# Shaping a minibinder against an anti-sigma factor antagonist

The target is an anti-sigma factor antagonist from Pontibacter, or possibly one domain of it. Its site is a mostly helical surface with hydrophobic and polar patches, faced by two helices and a loop of a 74-residue minibinder. All structures and effects on binding described here come from computer prediction, not from experiment.

Target sequence: MKQFDVTTEQLGEIAIVRLKGELDASTSPVADTAMSEALKSTSKAVLIDCSALTYISSAGLGAVLSTYHDCNHRSVQLFLYGLQPKIKSVLNILGLEKVIPIATTEKEALYAVNGKAL

Starting binder: QSMVVITVKKKQAEKVIDVLKKLAEKGLIKLEFTEDGEVIIEMPELYMEMLESFLMRNGIDPRDIIIRKKKESQ

Structure prediction before any mutation:
């Protein structure tokens, strides 16, 4: 099994899901489980920490888009942050930054979902 | 620029229609709805695997997903 780790942290009504390693078809079930659990435990937002994410395949992007769908269905905000340049470039080529909210840092993502007075 | 077309039955596509419409709003794909009860999704080929994965993850039967390459226009 490829090395892929997911940890989840709960900050009030916000869940932070931290990805480490490579997200592809073989590792996405681990990510899917973590996202589903995080979404069940939160009412405001799911933040995905991509700072240790080193690779994402098309199947991995499908998993992210599916998480976006699930968040929308539950009226929960989704933010990705900490994208490494190579992975950010993949999302930009696909135009997914126009659909999926992206922040640079955890602080910025937390501010965005908590900052009602923006 | 290689283009592909995915055809999905409307009943199946309704499971995820909100996301498909959002992608179309942002100009990433094209959506067409036929009188025969199909949803036609046109997009660059590089989207194919991602979108197919998304559809299947959301319970769309692989037998209801028809993919073909679009010929270059003259």
């Amino acid at each position: 099994m490829k090395q892929f780790d997911v940890t989840t942290e709960q900050l009030g009504e916000i869940a932070i899901v931290r990805l480490k390693g490579e997200l592809d078809a073989s590792t996405s079930p681990v990510a899917d489980t973590a996202m589903s659990e995080a979404l069940k435990s939160t009412s405001k937002a799911v933040l995905i920490d991509c700072s240790a994410l080193t690779y994402i395949s098309s199947a991995g992007l499908g998993a992210v888009l599916s998480t976006y769908h699930d968040c929308n269905h539950r009226s929960v905000q989704l933010f990705l942050y900490g994208l490494q340049p190579k992975i950010k470039s993949v999302l930009n080529i696909l135009g997914l930054e126009k659909v999926i909210p992206i922040a640079t840092t955890e602080k910025e993502a937390l501010y965005a979902v908590n900052g009602k007075a923006l | 620029q290689s283009m592909v077309v995915i055809t999905v039955k409307k009943k199946q596509a309704e499971k995820v229609i909100d996301v498909l419409k959002k992608l179309a709003e942002k100009g990433l794909i094209k959506l067409e709805f036929t009188e025969d009860g199909e949803v036609i999704i046109e997009m660059p080929e590089l989207y194919m695997e991602m979108l197919e994965s998304f559809l299947m993850r959301n319970g769309i039967d692989p037998r209801d997903i028809i993919i073909r390459k679009k010929k270059e226009s003259q």

Each variant adds mutations to the template, the best binder so far, and is compared with it. Only a superior variant replaces the template.

## 1. L23G and L28D

What happens when two leucines become glycine and aspartate? Predicted affinity decreases sharply. In the template, L23 in helix 1 rests on target V99, and loop residue L28 covers target G95 and L96. The variant has no reliable docking, plausibly because one mutation strips away hydrophobic surface while the other puts a charge against it.

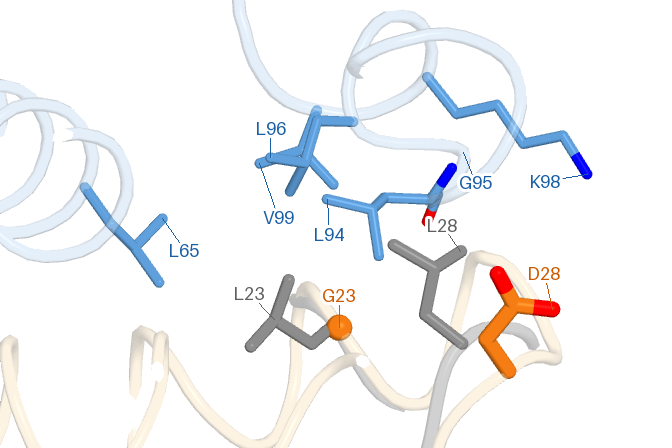
L23G and L28D overlaid on the template's pose near target G95, L96 and V99, with old side chains gray, new ones orange and target residues blue. In every panel, a dashed line is a polar contact in that particular model; the description keeps to bonds found in a majority of the models.

## 2. L28I, Y47V and F54W

Do three hydrophobic swaps help? The variant is inferior by the score. Binder I28 and W54 keep their predecessors' partners, but V47 in helix 2 loses the tyrosine's hydrogen bond to the backbone of target L94 and hardly reaches that residue. Binder R57 and N58 also lose contact with target S66. Either the shorter valine or the bulkier tryptophan could be responsible.

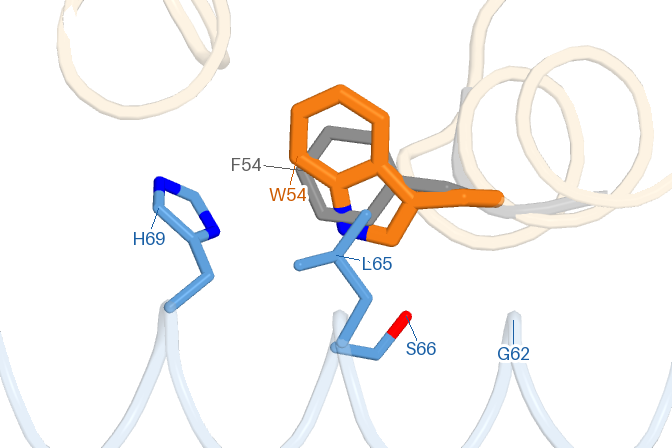
F54W beside target L65, S66 and H69.

## 3. K22R and L46F

Do larger side chains matter here? The pair is predicted to be neutral. Binder R22 stays on target V99 and adds a hydrogen bond to Y68, while F46 meets target L94 as leucine did. Binder L28 slips off target L96, perhaps offsetting any gain.

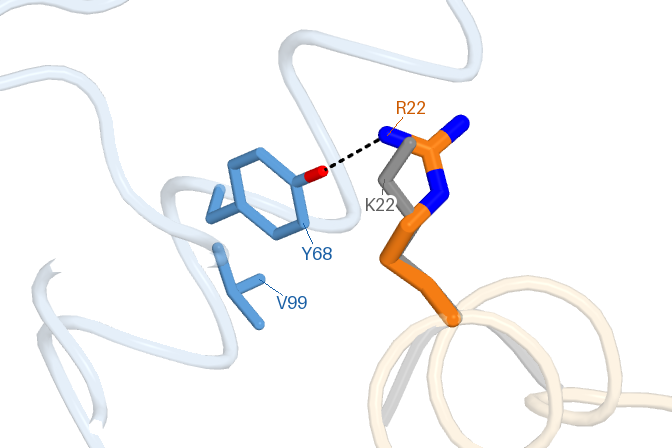
K22R beside target Y68 and V99.

## 4. K22F and L23N

Can neighbours in helix 1 trade polar and hydrophobic roles? This variant is expected to be a much weaker binder. Both original side chains lie on target V99, and after the swap no dependable pose emerges. Asparagine may be too polar to replace the leucine, though the phenylalanine could also contribute.

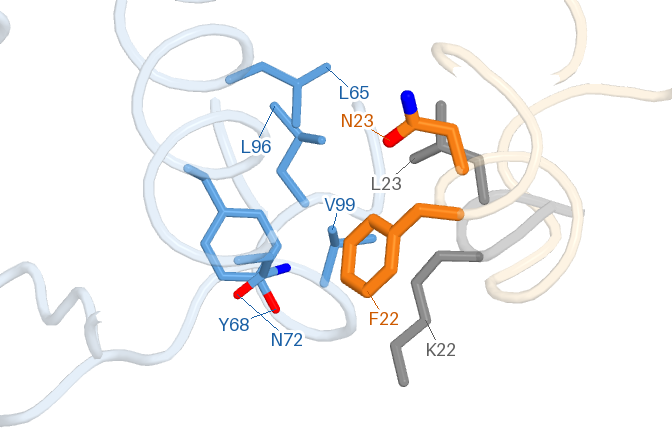
K22F and L23N near target L65, Y68 and V99.

## 5. V16N, Y47L and R57L

How does the binder take an asparagine and two leucines? The combination is predicted to be strongly deleterious, and its placement is uncertain. Binder V16 only grazes target H69, but Y47 hydrogen-bonds to target L94, and R57 in helix 2 forms a hydrogen bond with target S28 and a salt bridge with D32. Leucine side chains can supply none of these bonds, which may explain the loss.

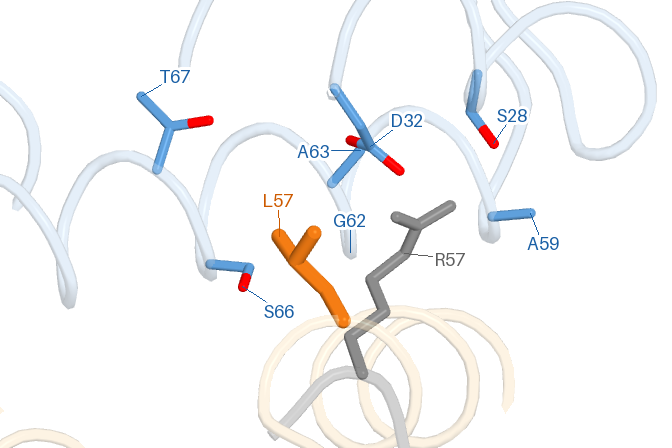
R57L overlaid on the template's pose near target S28, D32 and S66.

## 6. L28I and N58K

What if isoleucine returns, this time with a lysine? Predicted affinity increases, and this becomes the template. Binder K58 in helix 2 keeps the asparagine's hydrogen bond to target S66, lies against H69 and reaches D70 for a salt bridge. Binder S53 gains a hydrogen bond to the backbone of target A59. Since I28 now only brushes the target, the long, positive lysine is the likelier cause.

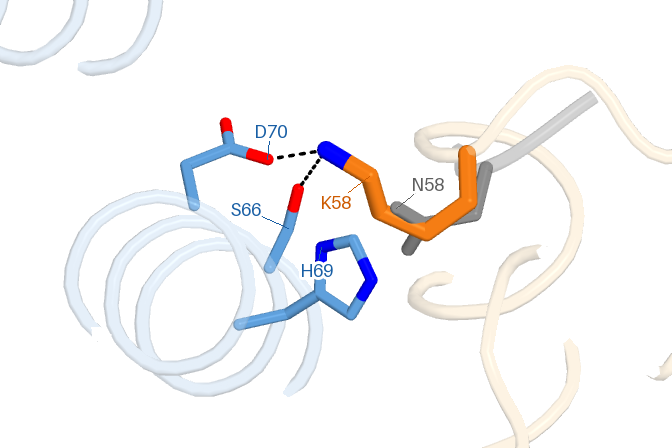
N58K beside target S66, H69 and D70.

## 7. K22F and S53D

How do phenylalanine and aspartate fare together? The variant is far inferior by the score. Binder F22 adds contact with target Y68, but D53 loses the serine's bond to the target A59 backbone, a carboxylate being normally unable to donate one. Binder V19 also leaves target L65 and Y68. New hydrogen bonds from binder E49 and K58 apparently cannot compensate.

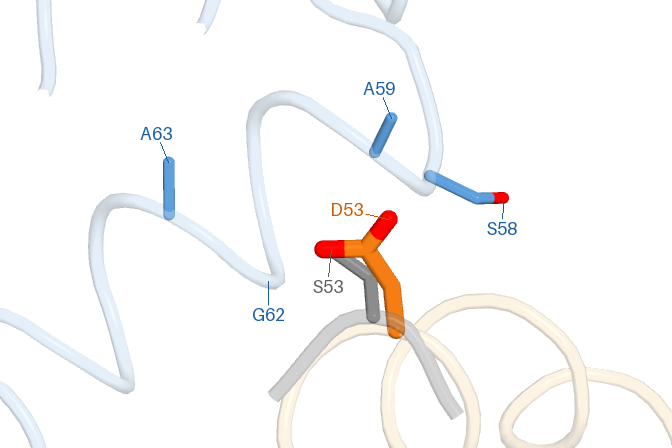
S53D beside target S58, A59 and G62.

## 8. L46A and F54Y

What comes of trimming one helix 2 residue and adding a hydroxyl to another? The pair is predicted to be beneficial and joins the template. Binder Y54 keeps the ring's packing on target L65, S66 and H69 and adds a hydrogen bond to H69, a plausible source of the gain. Binder A46 gives up target L94, while the backbone bond made by binder Y47 shifts from target L94 to I93.

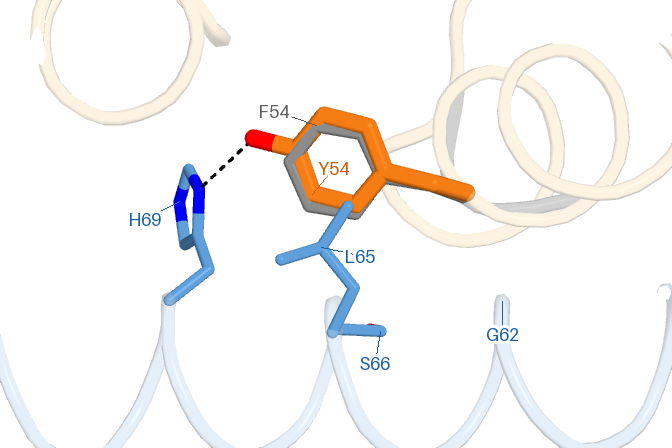
F54Y beside target L65, S66 and H69.

## 9. V19N and S53I

Can one helix become more polar and the other less so? Predicted affinity decreases steeply, with no convincing pose. Binder V19 normally nestles against target L65, Y68 and H69, a largely nonpolar niche that probably suits asparagine poorly. Binder I53 cannot make the serine's hydrogen bond to target A59 and may crowd that spot.

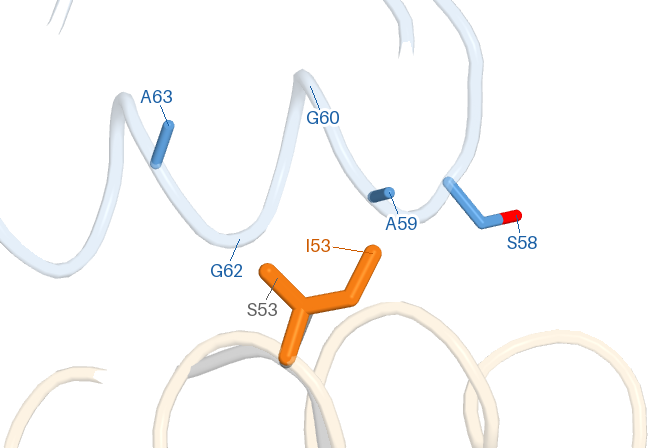
S53I overlaid on the template's pose near target A59, G62 and A63.

## 10. K15L and R57A

What follows when two positive charges go? A far weaker binder is expected, and the model cannot place it confidently. Binder K15 in helix 1 scarcely meets target H69, whereas R57 bonds to target S28 and D32 and lies across A63 and S66. Losing the arginine therefore seems the greater cost.

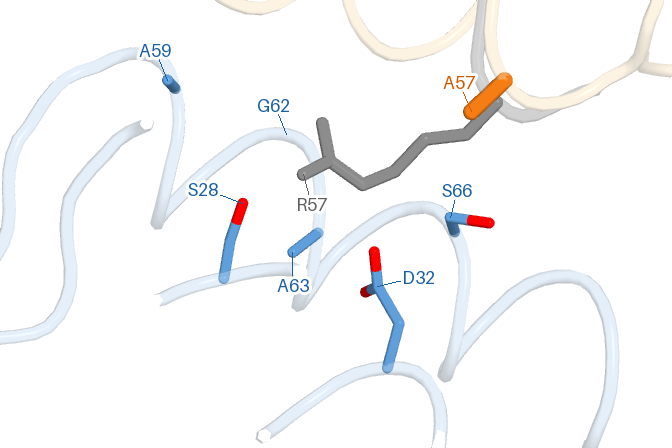
R57A overlaid on the template's pose near target S28, D32 and A63.

## 11. K15R and Y54R

What about adding two arginines? They are predicted to be highly deleterious, leaving the binding mode unresolved. The change at binder position 15 is conservative and peripheral. The other trades the ring covering target L65, S66 and H69 for a flexible, charged chain, which is the more probable culprit.

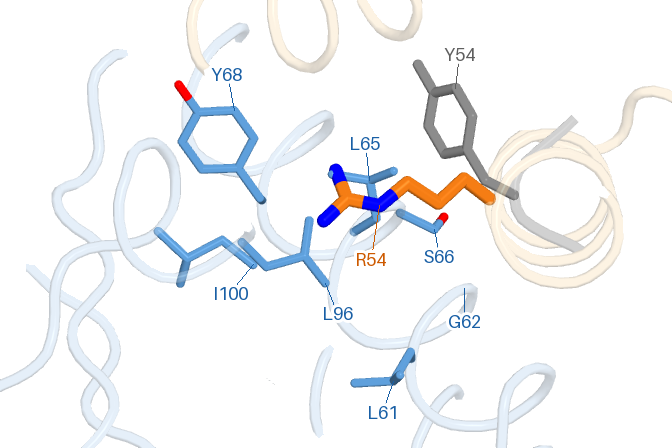
Y54R overlaid on the template's pose near target G62, L65 and S66.

## 12. L23Y and M50E

Do tyrosine and glutamate suit these positions? By the score, the variant is greatly inferior, and no trustworthy complex forms. Binder M50 in helix 2 sits against target S58, L61 and L96, where glutamate would likely bury a charge among leucines. Binder L23 lightly touches target L65, L96 and V99, and a tyrosine might not fit there.

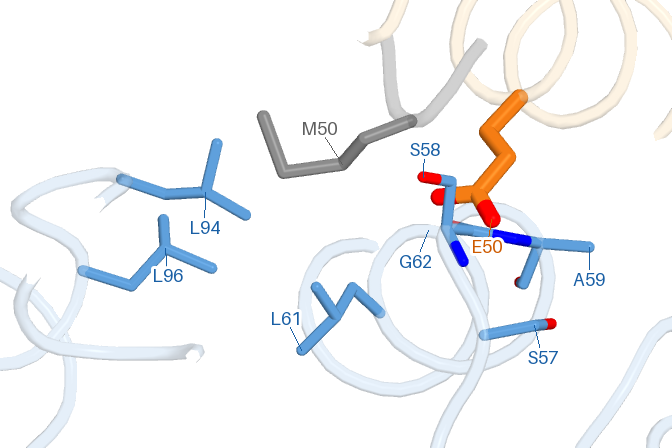
M50E overlaid on the template's pose near target S58, L61 and L96.

## 13. K22H and R57K

Are histidine and lysine adequate stand-ins? Predicted affinity decreases markedly. Binder K57 retains the hydrogen bond to target S28 and the salt bridge to D32. Binder H22 only skims target Y68 and V99, and binder S53 loses its packing on target A59. These modest changes do not explain so large a drop.

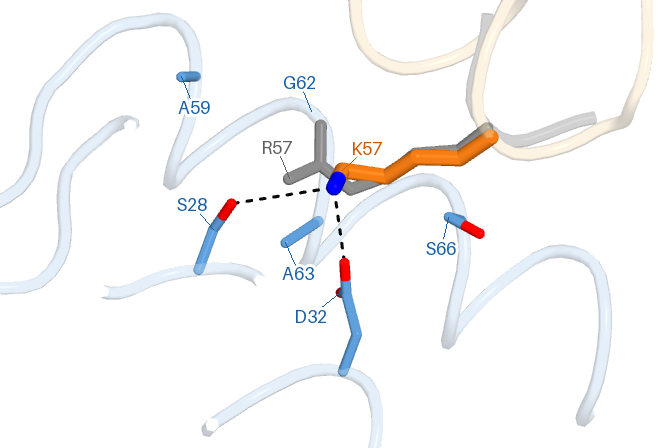
R57K beside target S28, D32 and S66.

## 14. K26N, D61G and E72A

What does removing three charges do? The result is expected to be a stronger binder and becomes the template. Binder N26 in helix 1 touches target K98 and V99 as the lysine did, perhaps with less repulsion from K98. The other two mutations lie in loops without stable target contact. Binder L23 regains its packing on target V99 while binder Y47 loses its bond to target I93, so the cause is uncertain.

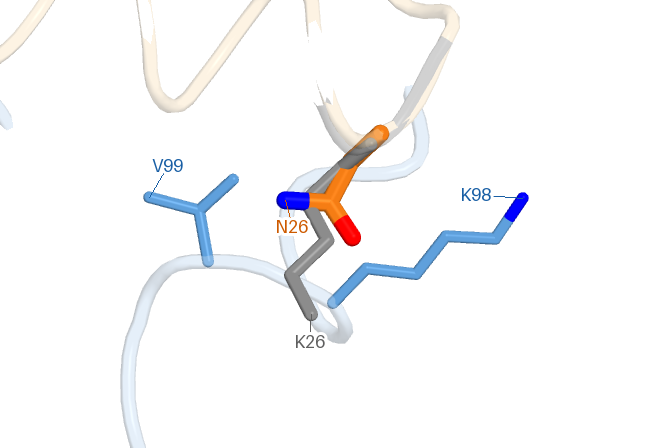
K26N beside target K98 and V99.

## 15. K22I and D36N

Do isoleucine and asparagine shift the balance? Predicted affinity is essentially unchanged. Binder I22 adds target Y68 to the existing V99 contact, and binder Y47 recovers its bond to target I93. Binder position 36, in a loop, has no lasting target contact either way. Extra contacts evidently need not improve a design.

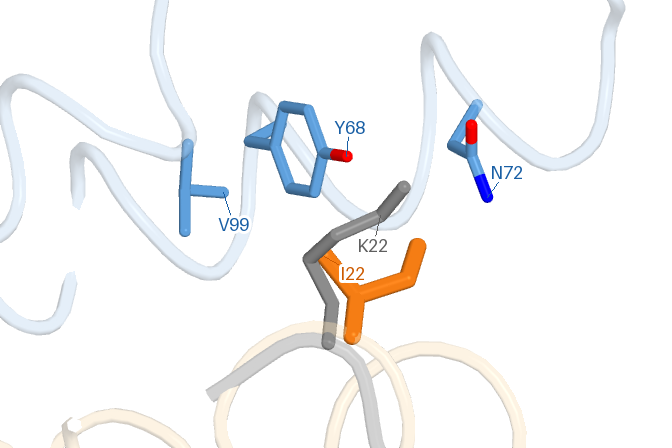
K22I beside target Y68 and V99.

## 16. S2I and I66T

What about mutations in the binder's first loop and fourth strand? They are predicted to be neutral. Neither position engages the target consistently before or after, although binder Y47 picks up a hydrogen bond to the backbone of target L94.

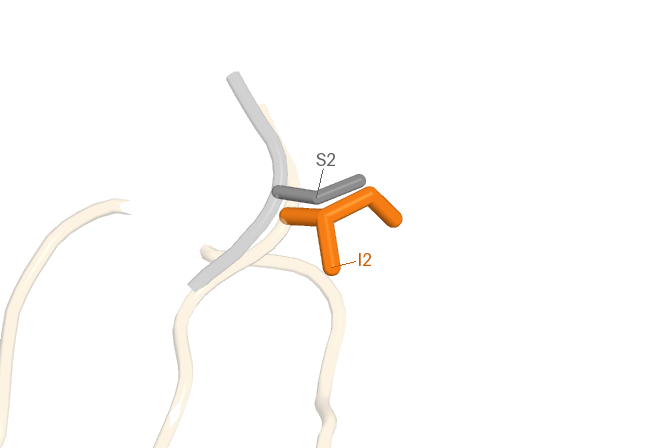
S2I, with no target residue near enough to be drawn.

## 17. V16A and R57W

Can a large ring take the arginine's place while a valine shrinks? The variant is much inferior by the score. Binder A16 grazes target H69 as valine did. Binder W57 spreads over target S28, P29, D32, A63 and S66 but makes neither the hydrogen bond nor the salt bridge, suggesting that packing cannot replace polar pairing here.

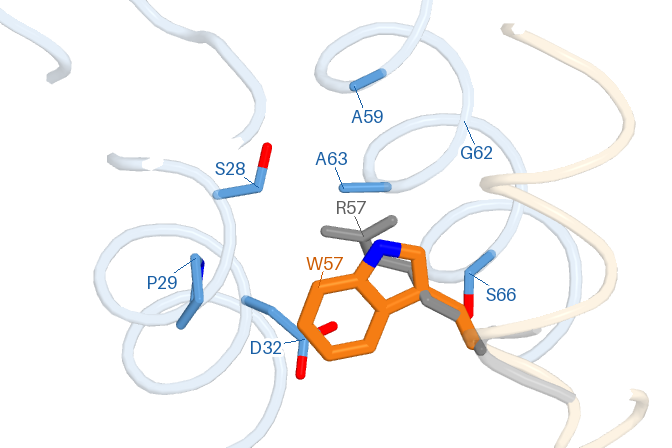
R57W beside target S28, P29 and D32.

## 18. E38D, Y54F and K58R

Do three conservative swaps matter? Predicted affinity decreases. Binder position 38, in strand 3, makes no regular target contact. Binder F54 loses the hydrogen bond to target H69 and the contact with G62, while binder R58 keeps its bonds to target S66 and D70 but packs less on S66. This fits a useful role for the tyrosine hydroxyl without isolating it.

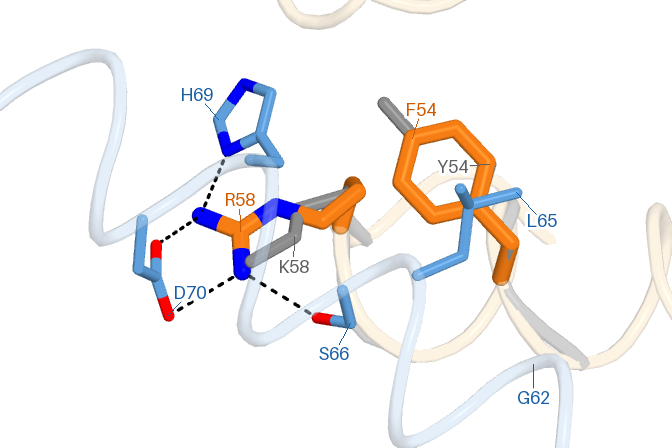
Y54F and K58R beside target S66, H69 and D70.

## What the target wants

The best design is variant 14, carrying K26N, L28I, L46A, F54Y, N58K, D61G and E72A. It is expected to be a much stronger binder than the start, and its interface is modelled with confidence.

Final binder: QSMVVITVKKKQAEKVIDVLKKLAENGIIKLEFTEDGEVIIEMPEAYMEMLESYLMRKGIGPRDIIIRKKKASQ

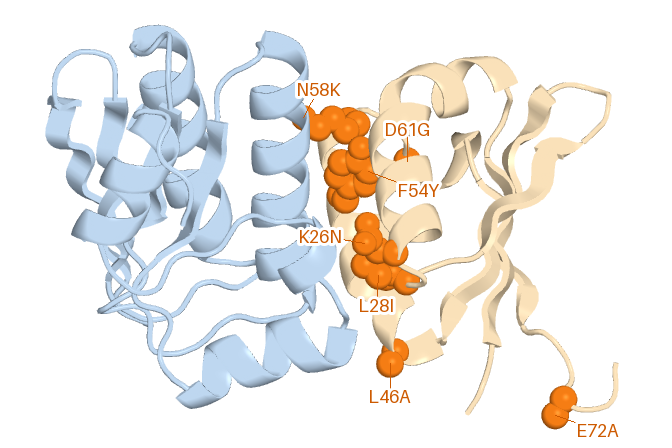
The final complex, with the target pale blue, the binder pale orange and side chains that differ from the start as orange spheres.

The predictions favor hydrophobic side chains at binder positions 19, 23, 28 and 50, covering target L61, L65, Y68, L96 and V99, with binder Y47 against target L94. Along helix 2 they favor precise polar partners: a small serine at 53 for the target A59 backbone, tyrosine at 54 for target H69, arginine at 57 for target S28 and D32, and lysine at 58 for target S66 and D70. A neutral residue at binder position 26 may suit target K98.

Binder position 46 tolerates both small and large side chains, and position 22 accepts lysine, arginine or isoleucine. Because mutations always come in groups, single roles remain inferences. Still, the predictions argue against polar or charged residues on the hydrophobic patch, and against replacing S53, the ring at 54 or R57 in the binder.